# A nanobody against a plant glutaredoxin domain

A tyrosine stands on a helix of the target, with leucines and a proline nearby and a stretch of strand alongside. This patch belongs to a glutaredoxin domain-containing protein from flowering plants (Mesangiospermae), and the binder is a nanobody. Every structure and binding outcome here comes from computation; none has been measured.

Target sequence: MDAIRRLTSDKGVVIFSKTSCCMCYTVKVLFNELGVNPMVHELDQNPEGRDIEKALMKLGCSTAVPAVYIGGTFIGSTNEVMSLHLGGYLVPLLIPYQIIV

Starting nanobody: QVQLQESGGGLVQAGGSLRLSCAASGNSVEGYVMGWYRQAPGKEREFVAGIYRGLPFYADSVKGRFTISRDNAKNTVYLQMNSLKPEDTAVYYCAAEDVRGGVLYWGQGTQVTVSS

Predicted starting complex, target first:
Amino acid sequence: MDAIRRLTSDKGVVIFSKTSCCMCYTVKVLFNELGVNPMVHELDQNPEGRDIEKALMKLGCSTAVPAVYIGGTFIGSTNEVMSLHLGGYLVPLLIPYQIIV
Amino acid sequence: QVQLQESGGGLVQAGGSLRLSCAASGNSVEGYVMGWYRQAPGKEREFVAGIYRGLPFYADSVKGRFTISRDNAKNTVYLQMNSLKPEDTAVYYCAAEDVRGGVLYWGQGTQVTVSS
């Protein structure tokens, strides 16, 4: 939890990802299309990656990645992000973090 | 099954403040988008503010004046309304909304009246 808190506090949009994960790519593309450049941590390329993955699994997600944080708040994984977007909530939540238009 | 009960409405002079509460019972609302809506006489119900987990979002007409918050331990959502104007006069409704869209549960409403 210390590593997750360190990596997500005061960092805007943060995505924990693996380079081998297709859904992680989809989520990154979605955020880019919505005008956000998230900070991405590729856990399969990081010495701390396994410890971070174990901590993410304790948050109750069905998979450890992708894990999306907005403003230090855990939002969820693929299903939660896509559901929020379908519901029309994701864009309003991202407005403070969008790249200047 | 979730039941939502608003409270804290009343009569207030322009420039004043009110704090609305929405107490949820039956089940936790932690996984929902929680929202406040309002309906003035003869108008359609309009969005005021929403919150998903700890992240708020607002209608343009209330930004900077209203603050939404939630206390998951009390299963309660709040709307702090500052710098109230007569055009804020309405019945205010709490809503629990599916993250995929659509309101699942409405409260009964609480009247807010702002006089000049």
């Amino acid at each position: 939890m210390d590593a997750i808190r360190r990596l997500t506090s005061d960092k805007g949009v943060v995505i924990f990802s693996k380079t081998s994960c297709c859904m992680c790519y989809t989520v990154k593309v979605l955020f880019n299309e919505l005008g956000v450049n998230p900070m991405v941590h590729e856990l399969d390329q990081n010495p701390e990656g396994r410890d971070i993955e174990k901590a993410l699994m304790k948050l109750g997600c069905s998979t450890a990645v992708p894990a999306v944080y907005i403003g230090g708040t855990f939002i969820g994984s693929t299903n939660e992000v896509m559901s929020l977007h379908l519901g029309g909530y994701l864009v309003p939540l991202l407005i403070p973090y969008q790249i200047i238009v | 099954q979730v039941q939502l009960q608003e409270s804290g409405g009343g009569l207030v002079q322009a420039g004043g403040s009110l704090r609305l509460s929405c107490a949820a019972s039956g089940n936790s609302v932690e996984g929902y988008v929680m929202g406040w809506y309002r309906q003035a006489p003869g108008k359609e119900r309009e969005f005021v503010a929403g919150i998903y987990r700890g992240l708020p979002f607002y209608a343009d007409s209330v930004k900077g004046r209203f603050t939404i918050s939630r206390d998951n331990a009390k299963n309660t959502v709040y709307l702090q309304m500052n710098s109230l104007k007569p055009e804020d006069t309405a019945v205010y409704y709490c809503a629990a909304e599916d993250v995929r869209g659509g309101v699942l549960y409405w409260g009964q409403g609480t009247q807010v009246t702002v006089s000049s």

Residues are numbered sequentially along each chain, without an antibody numbering scheme. At the start, the target's Tyr89 is surrounded by binder Val33, Phe57 and Glu97, one from each CDR loop. Mutations are always in the binder, and each variant is built on and compared with the baseline, the best design so far.

## 1. Y52M, V99D and R100K

Problem: What happens with Y52M in CDR2 and V99D and R100K in CDR3?

Solution: Predicted binding is much weaker, and the variant cannot be placed reliably. In the baseline, Tyr52 covers target Ile75, Leu84 and Leu93, Val99 touches target Leu84, and Arg100 hydrogen-bonds backbone to backbone with target Gly87. Losing a ring and putting charge beside a leucine may both hurt, but their effects cannot be separated.

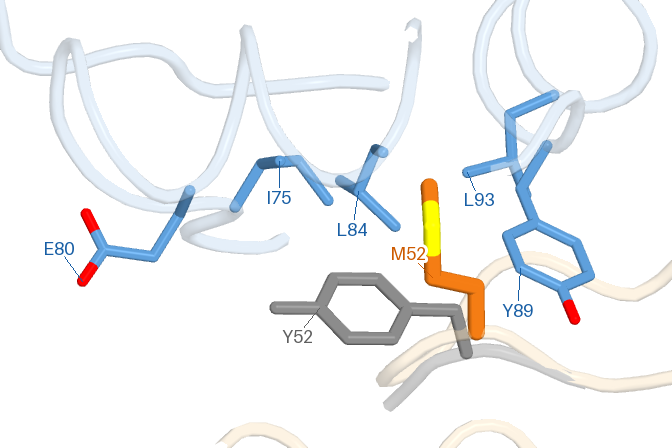
Y52M laid onto the baseline pose near target Ile75, Leu84 and Leu93, with the old side chain gray, the new one orange and target residues blue. Here and below, any dashes link polar atoms that lie close in one sampled model; only those that persist from model to model count as bonds in the text.

## 2. G54R

Problem: How does G54R, a long charged side chain in CDR2, fare?

Solution: It is expected to reduce affinity. Arginine, like glycine, only grazes target Thr73. Binder Arg53 gains a hydrogen bond to the target's Phe74 backbone, while Arg100 leaves target Ser83. This exchange does not clearly explain the decline.

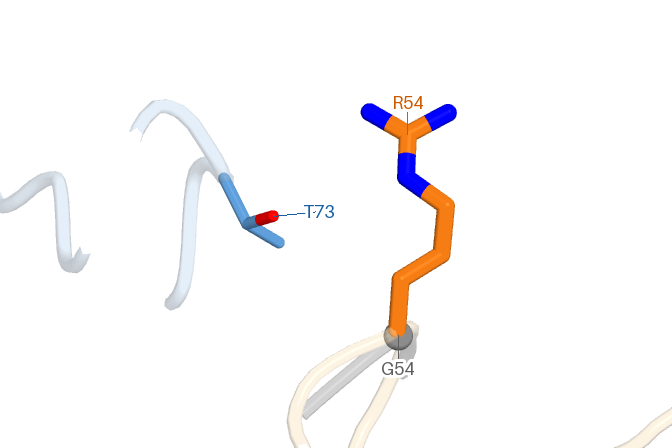
G54R beside target Thr73.

## 3. F57P and D98W

Problem: What follows from F57P in CDR2 with D98W in CDR3?

Solution: The pair is predicted to be very harmful, leaving no dependable model of the complex. Baseline Phe57 lies against target Tyr89, Pro92 and Leu93, whereas Asp98 merely brushes that tyrosine. Proline probably cannot cover the same surface and may distort the loop, though the bulky tryptophan could also contribute.

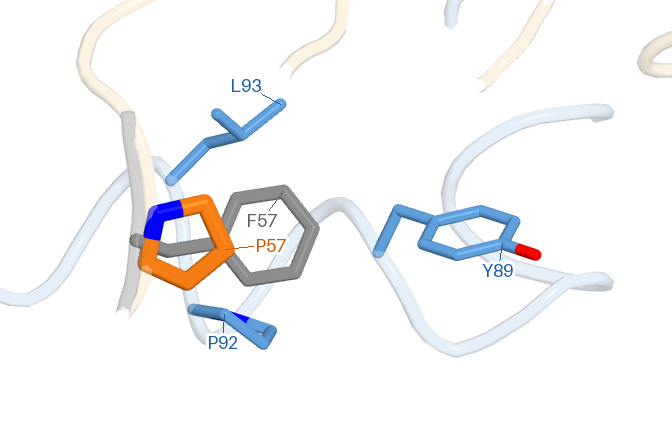
F57P superimposed on the baseline pose, with target Tyr89, Pro92 and Leu93.

## 4. F57E and V99S

Problem: What do the polar mutations F57E and V99S do?

Solution: Predicted binding is far weaker, and the binder's position becomes uncertain. Phe57 and Val99 both meet nonpolar surface, around target Pro92 and at target Leu84 respectively. Glutamate is costly to bury and serine offers little nonpolar area, so either could be responsible.

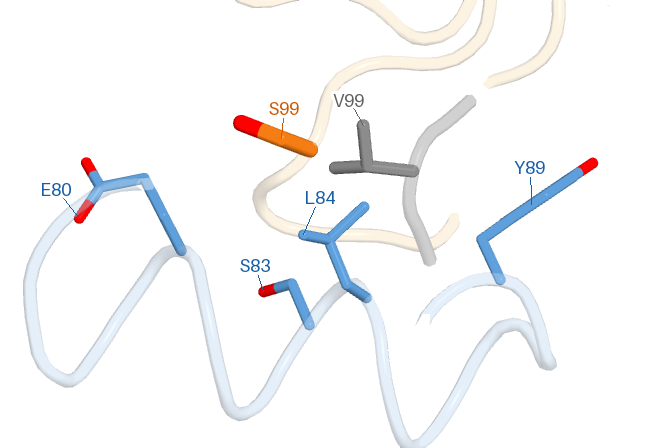
V99S near target Glu80, Ser83, Leu84 and Tyr89.

## 5. E97D

Problem: What is the effect of E97D, which shortens an acidic side chain in CDR3?

Solution: It is expected to enhance affinity, and this variant becomes the baseline. Aspartate keeps both the hydrogen bond and the close contact with target Tyr89. Binder Arg53 now bonds to the target's Phe74 backbone, and Arg100 reaches target Asn79 and forms a salt bridge with target Glu80. The shorter side chain may let the loops settle more favorably while still holding the tyrosine.

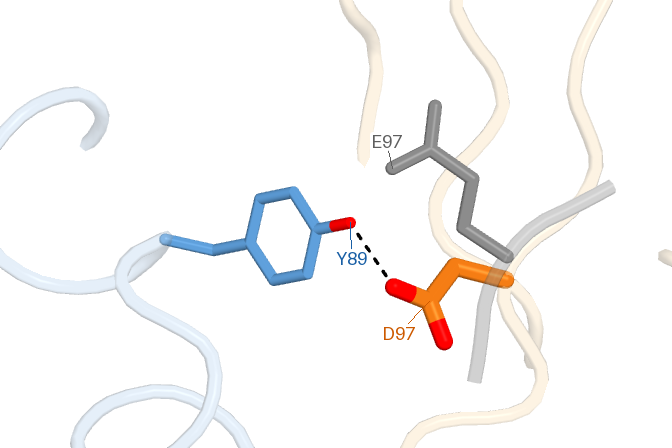
E97D next to target Tyr89.

## 6. Y52R and D97A

Problem: How does the design respond to Y52R with D97A?

Solution: Predicted affinity falls sharply, and no trustworthy arrangement emerges. In the current baseline, Tyr52 hydrogen-bonds to the target's Ile75 backbone as well as covering nonpolar side chains. Arginine would bring charge into that patch, while alanine cannot replace the bond from Asp97 to target Tyr89. Either loss could matter.

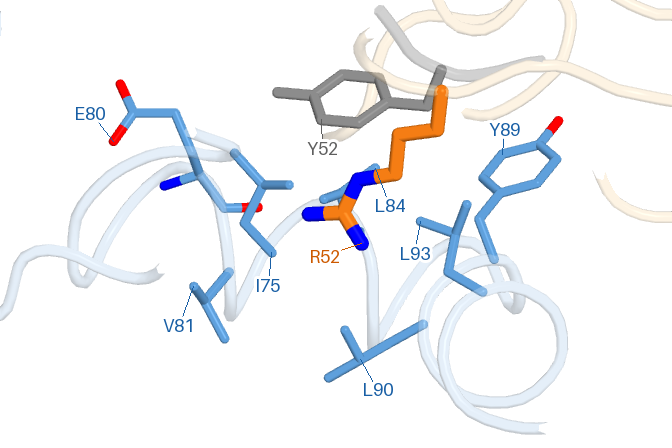
Y52R overlaid on the baseline pose among target Ile75, Leu84, Tyr89 and Leu93.

## 7. V33I, Y52I and R100D

Problem: What comes of changing all three loops with V33I, Y52I and R100D?

Solution: The combination is predicted to be very harmful, and its placement is unreliable. Val33 borders target Tyr89, where isoleucine would need more room. Ile52 lacks the hydroxyl for a bond to target Ile75, and Asp100 would swap a salt bridge with target Glu80 for possible repulsion. No single cause is isolated.

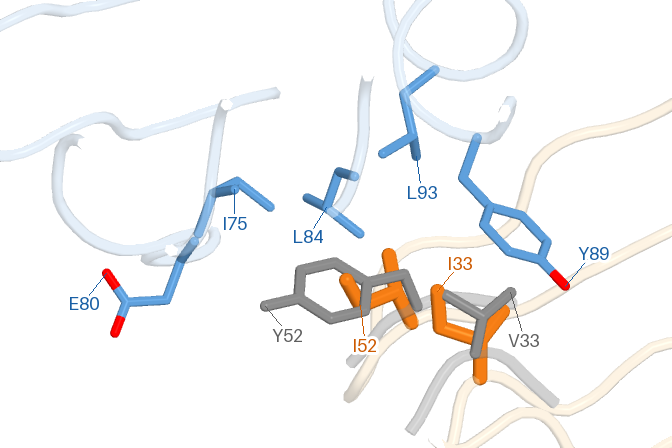
Y52I and V33I with target Ile75, Leu84, Tyr89 and Leu93.

## 8. L55I and V99S

Problem: Where does L55I in CDR2 lead when paired with V99S?

Solution: Predicted binding is much weaker. Ile55 retains leucine's contacts with target Ile70, Thr73, Ile75 and Leu93, but position 99 moves from target Tyr89 to Ser83. Binder Arg53 loses target Thr73 and Phe74, and Arg100 loses target Asn79. Altered branching, the smaller serine or both may shift the loops.

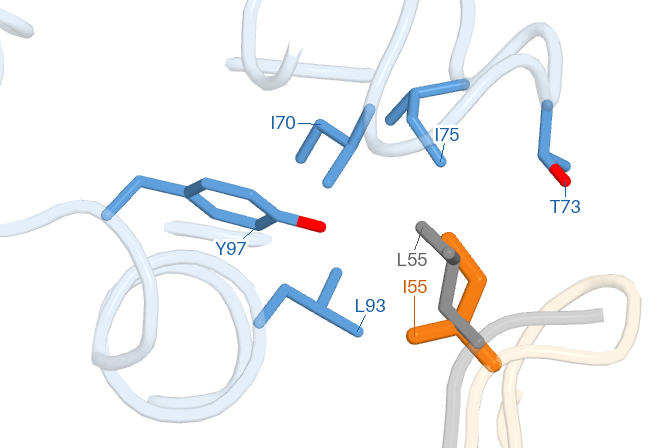
L55I against target Ile70, Thr73, Ile75 and Leu93.

## 9. V99I

Problem: What does the extra carbon of V99I do?

Solution: The mutation is predicted to be harmless but brings no clear gain, so the baseline stays. Valine touches target Tyr89, and isoleucine extends to target Ser83 and Leu84 too. Meanwhile binder Arg53 slips off target Thr73, which may offset the added contact.

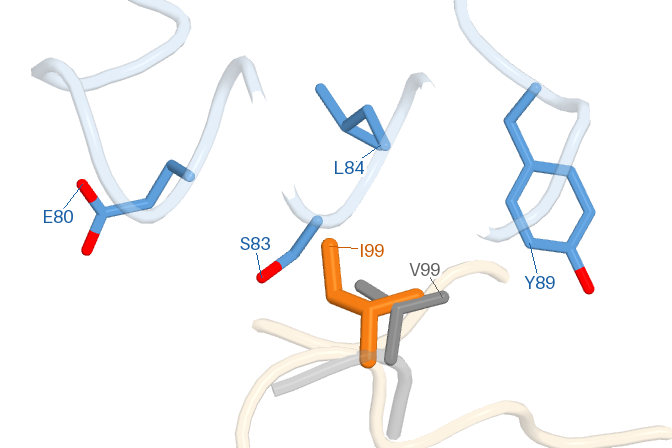
V99I near target Ser83, Leu84 and Tyr89.

## 10. Y52F, L55S and R100K

Problem: What is the result of combining Y52F, L55S and R100K?

Solution: They are expected to reduce affinity greatly, and the complex cannot be modelled with confidence. Phenylalanine lacks the hydroxyl that Tyr52 can offer the target's Ile75 backbone. Serine removes most of the side chain that meets target Ile70 and Ile75, and lysine changes the partner of target Glu80. The blame may be shared.

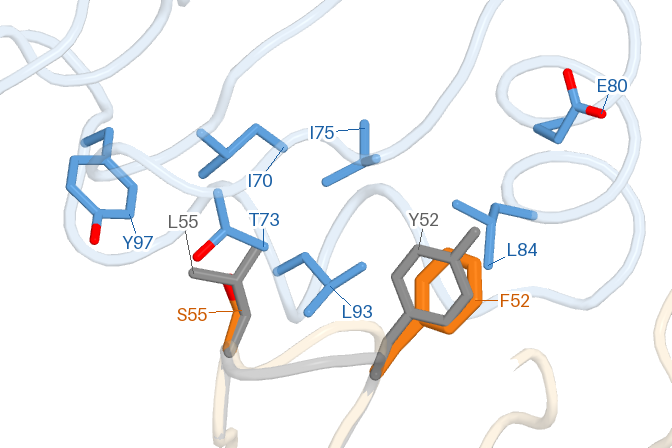
Y52F and L55S placed on the baseline pose, with target Ile70, Thr73, Ile75, Leu84 and Leu93.

## 11. G54S, R100L and L104E

Problem: How do G54S in CDR2 and R100L and L104E in CDR3 perform together?

Solution: Predicted binding is far weaker. Ser54 gains a hydrogen bond to target Thr73, but Leu100 gives up arginine's contacts with target Asn79 and Glu80 and only skims target Ser83. Position 104 makes no lasting contact as leucine or glutamate. The looser CDR3 contact may matter, though it cannot be pinned on one mutation.

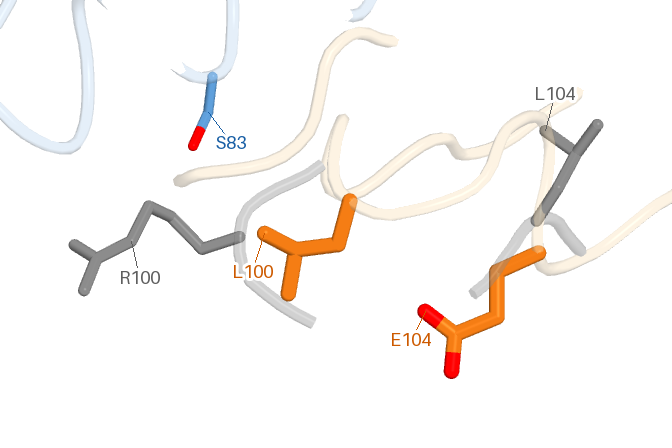
R100L and L104E, with the old binder laid onto the new pose and target Ser83 drawn.

## 12. Y52V

Problem: What does Y52V do by itself?

Solution: It is predicted to be harmful. Valine still reaches target Leu84 and Leu93 but loses both the contact and the backbone hydrogen bond with target Ile75. Binder Arg53 picks up a bond to that backbone, yet leaves target Thr73, and Arg100 leaves target Asn79. Tyrosine's length and hydroxyl seem to help it bridge strand and helices.

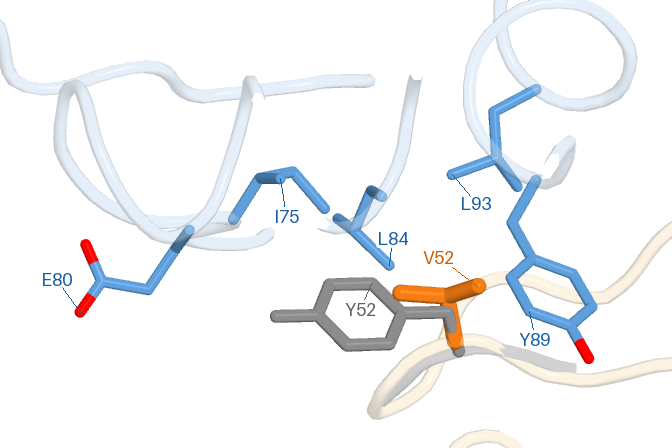
Y52V among target Ile75, Leu84, Tyr89 and Leu93.

## 13. R53F, D97S and V99W

Problem: What happens when R53F joins D97S and V99W?

Solution: Predicted affinity drops steeply, with no credible placement of the binder. Baseline Arg53 holds the strand at target Thr73 and Phe74, while Asp97 and Val99 meet target Tyr89. The mutations disturb both regions, and tryptophan may crowd the helices, but their individual costs are unknown.

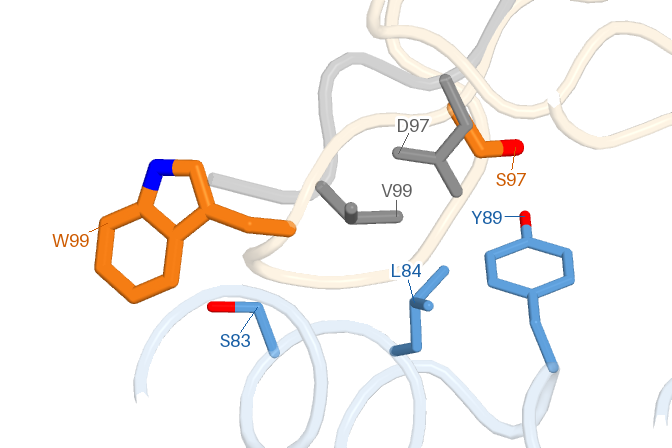
V99W and D97S set onto the baseline pose near target Ser83, Leu84 and Tyr89.

## 14. R100L, G101S and L104K

Problem: What do R100L, G101S and L104K, all in CDR3, do together?

Solution: Predicted binding is stronger, and all three enter the baseline. Leu100 rests against target Asn79 and Glu80 without arginine's salt bridge, so that bridge is evidently dispensable here. Ser101, like glycine, has no steady contact, and Lys104 comes just within reach of target Tyr89. R100L also appears in variant 11, so its companions seem to matter, perhaps through loop shape or charge. The contacts alone do not explain the gain.

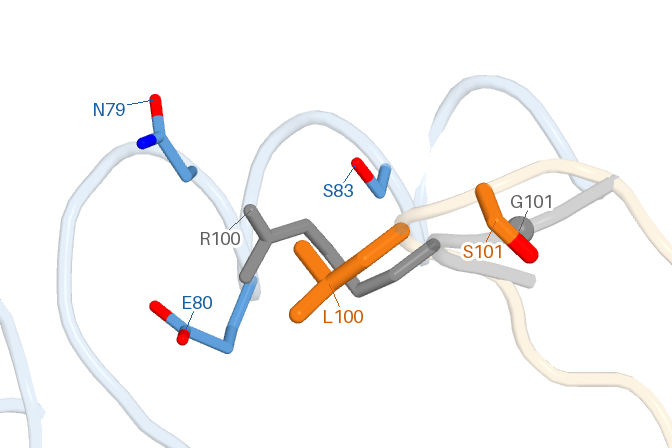
R100L and G101S with target Asn79, Glu80 and Ser83.

## 15. V99I

Problem: How does V99I behave in the altered CDR3?

Solution: Predicted binding is essentially unchanged, and valine stays. Isoleucine keeps valine's contacts with target Ser83 and Tyr89 and adds target Leu84. As in variant 9, touching more of the target need not improve the prediction.

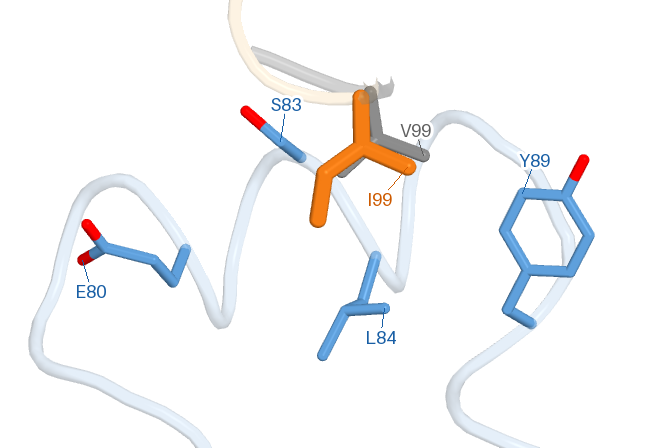
V99I beside target Ser83, Leu84 and Tyr89.

## 16. G54R and V99Y

Problem: What is the outcome of G54R together with V99Y?

Solution: The pair is expected to enhance affinity, and both are carried forward. Tyr99 lies along target Glu80, Ser83 and Leu84, where valine met target Ser83 and Tyr89, while binder Leu100 releases target Asn79. Arg54 still only grazes target Thr73. A ring with a polar tip plausibly suits this mixed helical surface, and G54R alone was unfavorable earlier, but V99Y is never tested separately.

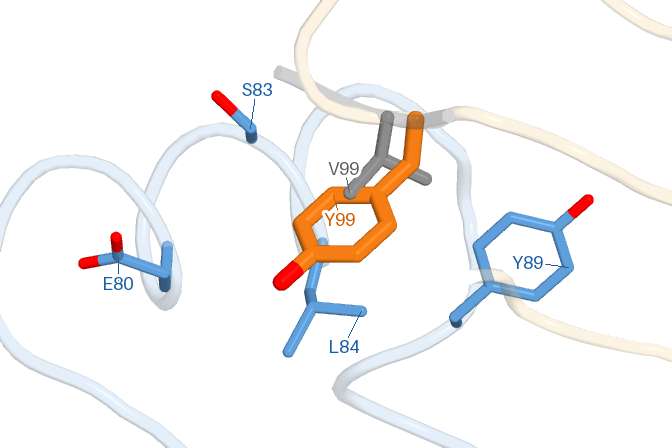
V99Y alongside target Glu80, Ser83, Leu84 and Tyr89.

## 17. R54H, F57V and Y99W

Problem: How does the baseline take R54H, F57V and Y99W?

Solution: They are predicted to be very harmful, and the binding arrangement is left in doubt. Arg54 has little contact to lose. Valine may be too small to span target Tyr89, Pro92 and Leu93 as Phe57 does, and tryptophan may fit the helix less well than Tyr99. Neither explanation is isolated.

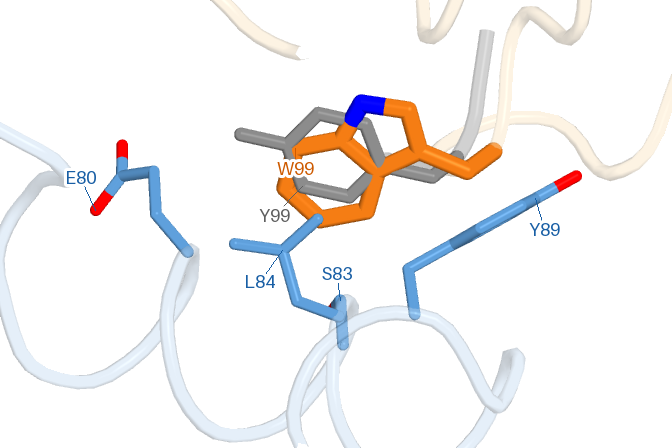
Y99W near target Glu80, Ser83, Leu84 and Tyr89.

## 18. R53E and D97F

Problem: What results from R53E in CDR2 and D97F in CDR3?

Solution: Predicted binding is much weaker, and no reliable complex is found. Glutamate reverses the charge of Arg53, which bonds to the target's Phe74 backbone. Phenylalanine's side chain cannot reproduce the hydrogen bond from Asp97 to target Tyr89. Both polar links are probably at risk.

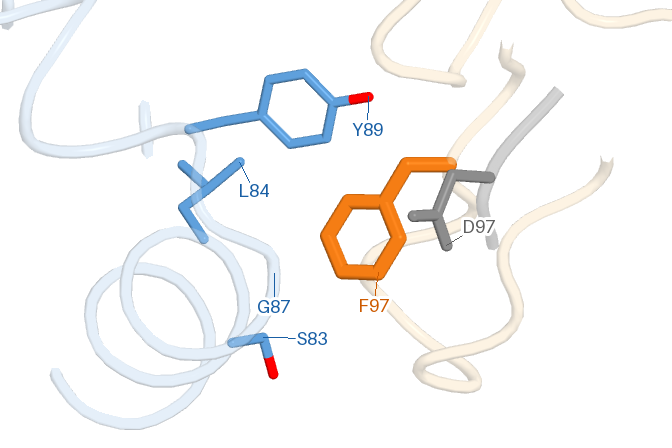
D97F with target Ser83, Leu84, Gly87 and Tyr89.

## 19. V33F and L55I

Problem: What do V33F in CDR1 and L55I in CDR2 do as a pair?

Solution: They are expected to reduce affinity substantially. Phe33 touches target Tyr89 as valine did, and binder Tyr99 now does too, but binder Phe57 loses that contact. Ile55 keeps target Ile70, Thr73 and Leu93 while losing target Ile75. The new ring may displace Phe57, although isoleucine's shape could also be at fault.

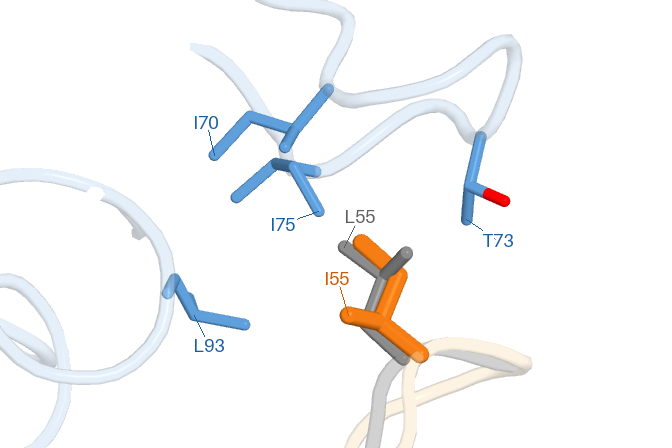
L55I with target Ile70, Thr73, Ile75 and Leu93.

## What this target wants

The best design is variant 16, carrying G54R, E97D, V99Y, R100L, G101S and L104K. Its predicted binding is far stronger than that of the starting nanobody, and its interface is modelled with confidence.

Final nanobody: QVQLQESGGGLVQAGGSLRLSCAASGNSVEGYVMGWYRQAPGKEREFVAGIYRRLPFYADSVKGRFTISRDNAKNTVYLQMNSLKPEDTAVYYCAADDYLSGVKYWGQGTQVTVSS

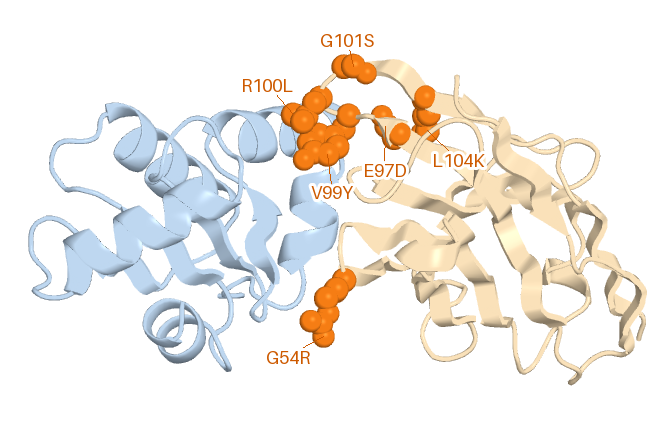
The final complex, with the target pale blue, the binder pale orange and side chains that differ from the start as orange spheres.

The predictions favor surrounding target Tyr89 with a small nonpolar Val33, an aromatic Phe57 and a short, hydrogen-bonding Asp97. Toward the strand, they favor Tyr52 for nonpolar coverage and a bond to the target's Ile75 backbone, Leu55 against target Ile70 and Ile75, and Arg53 bonded to the target's Phe74 backbone. Single mutations support Asp97 and Tyr52; the other preferences rest on contacts and combined changes.

CDR3 has more freedom along the helix bearing target Glu80, Ser83 and Leu84. Binder position 99 accepts valine or isoleucine and does best as tyrosine, alongside Arg54. Position 100 can be leucine, without a salt bridge, when accompanied by Ser101 and Lys104.

The predictions argue against shrinking binder Tyr52. With less certainty, since these changes come in combinations, they also disfavor replacing Phe57, Leu55 or Arg53, enlarging Val33, removing the carboxylate at 97, and putting serine, aspartate or tryptophan at 99.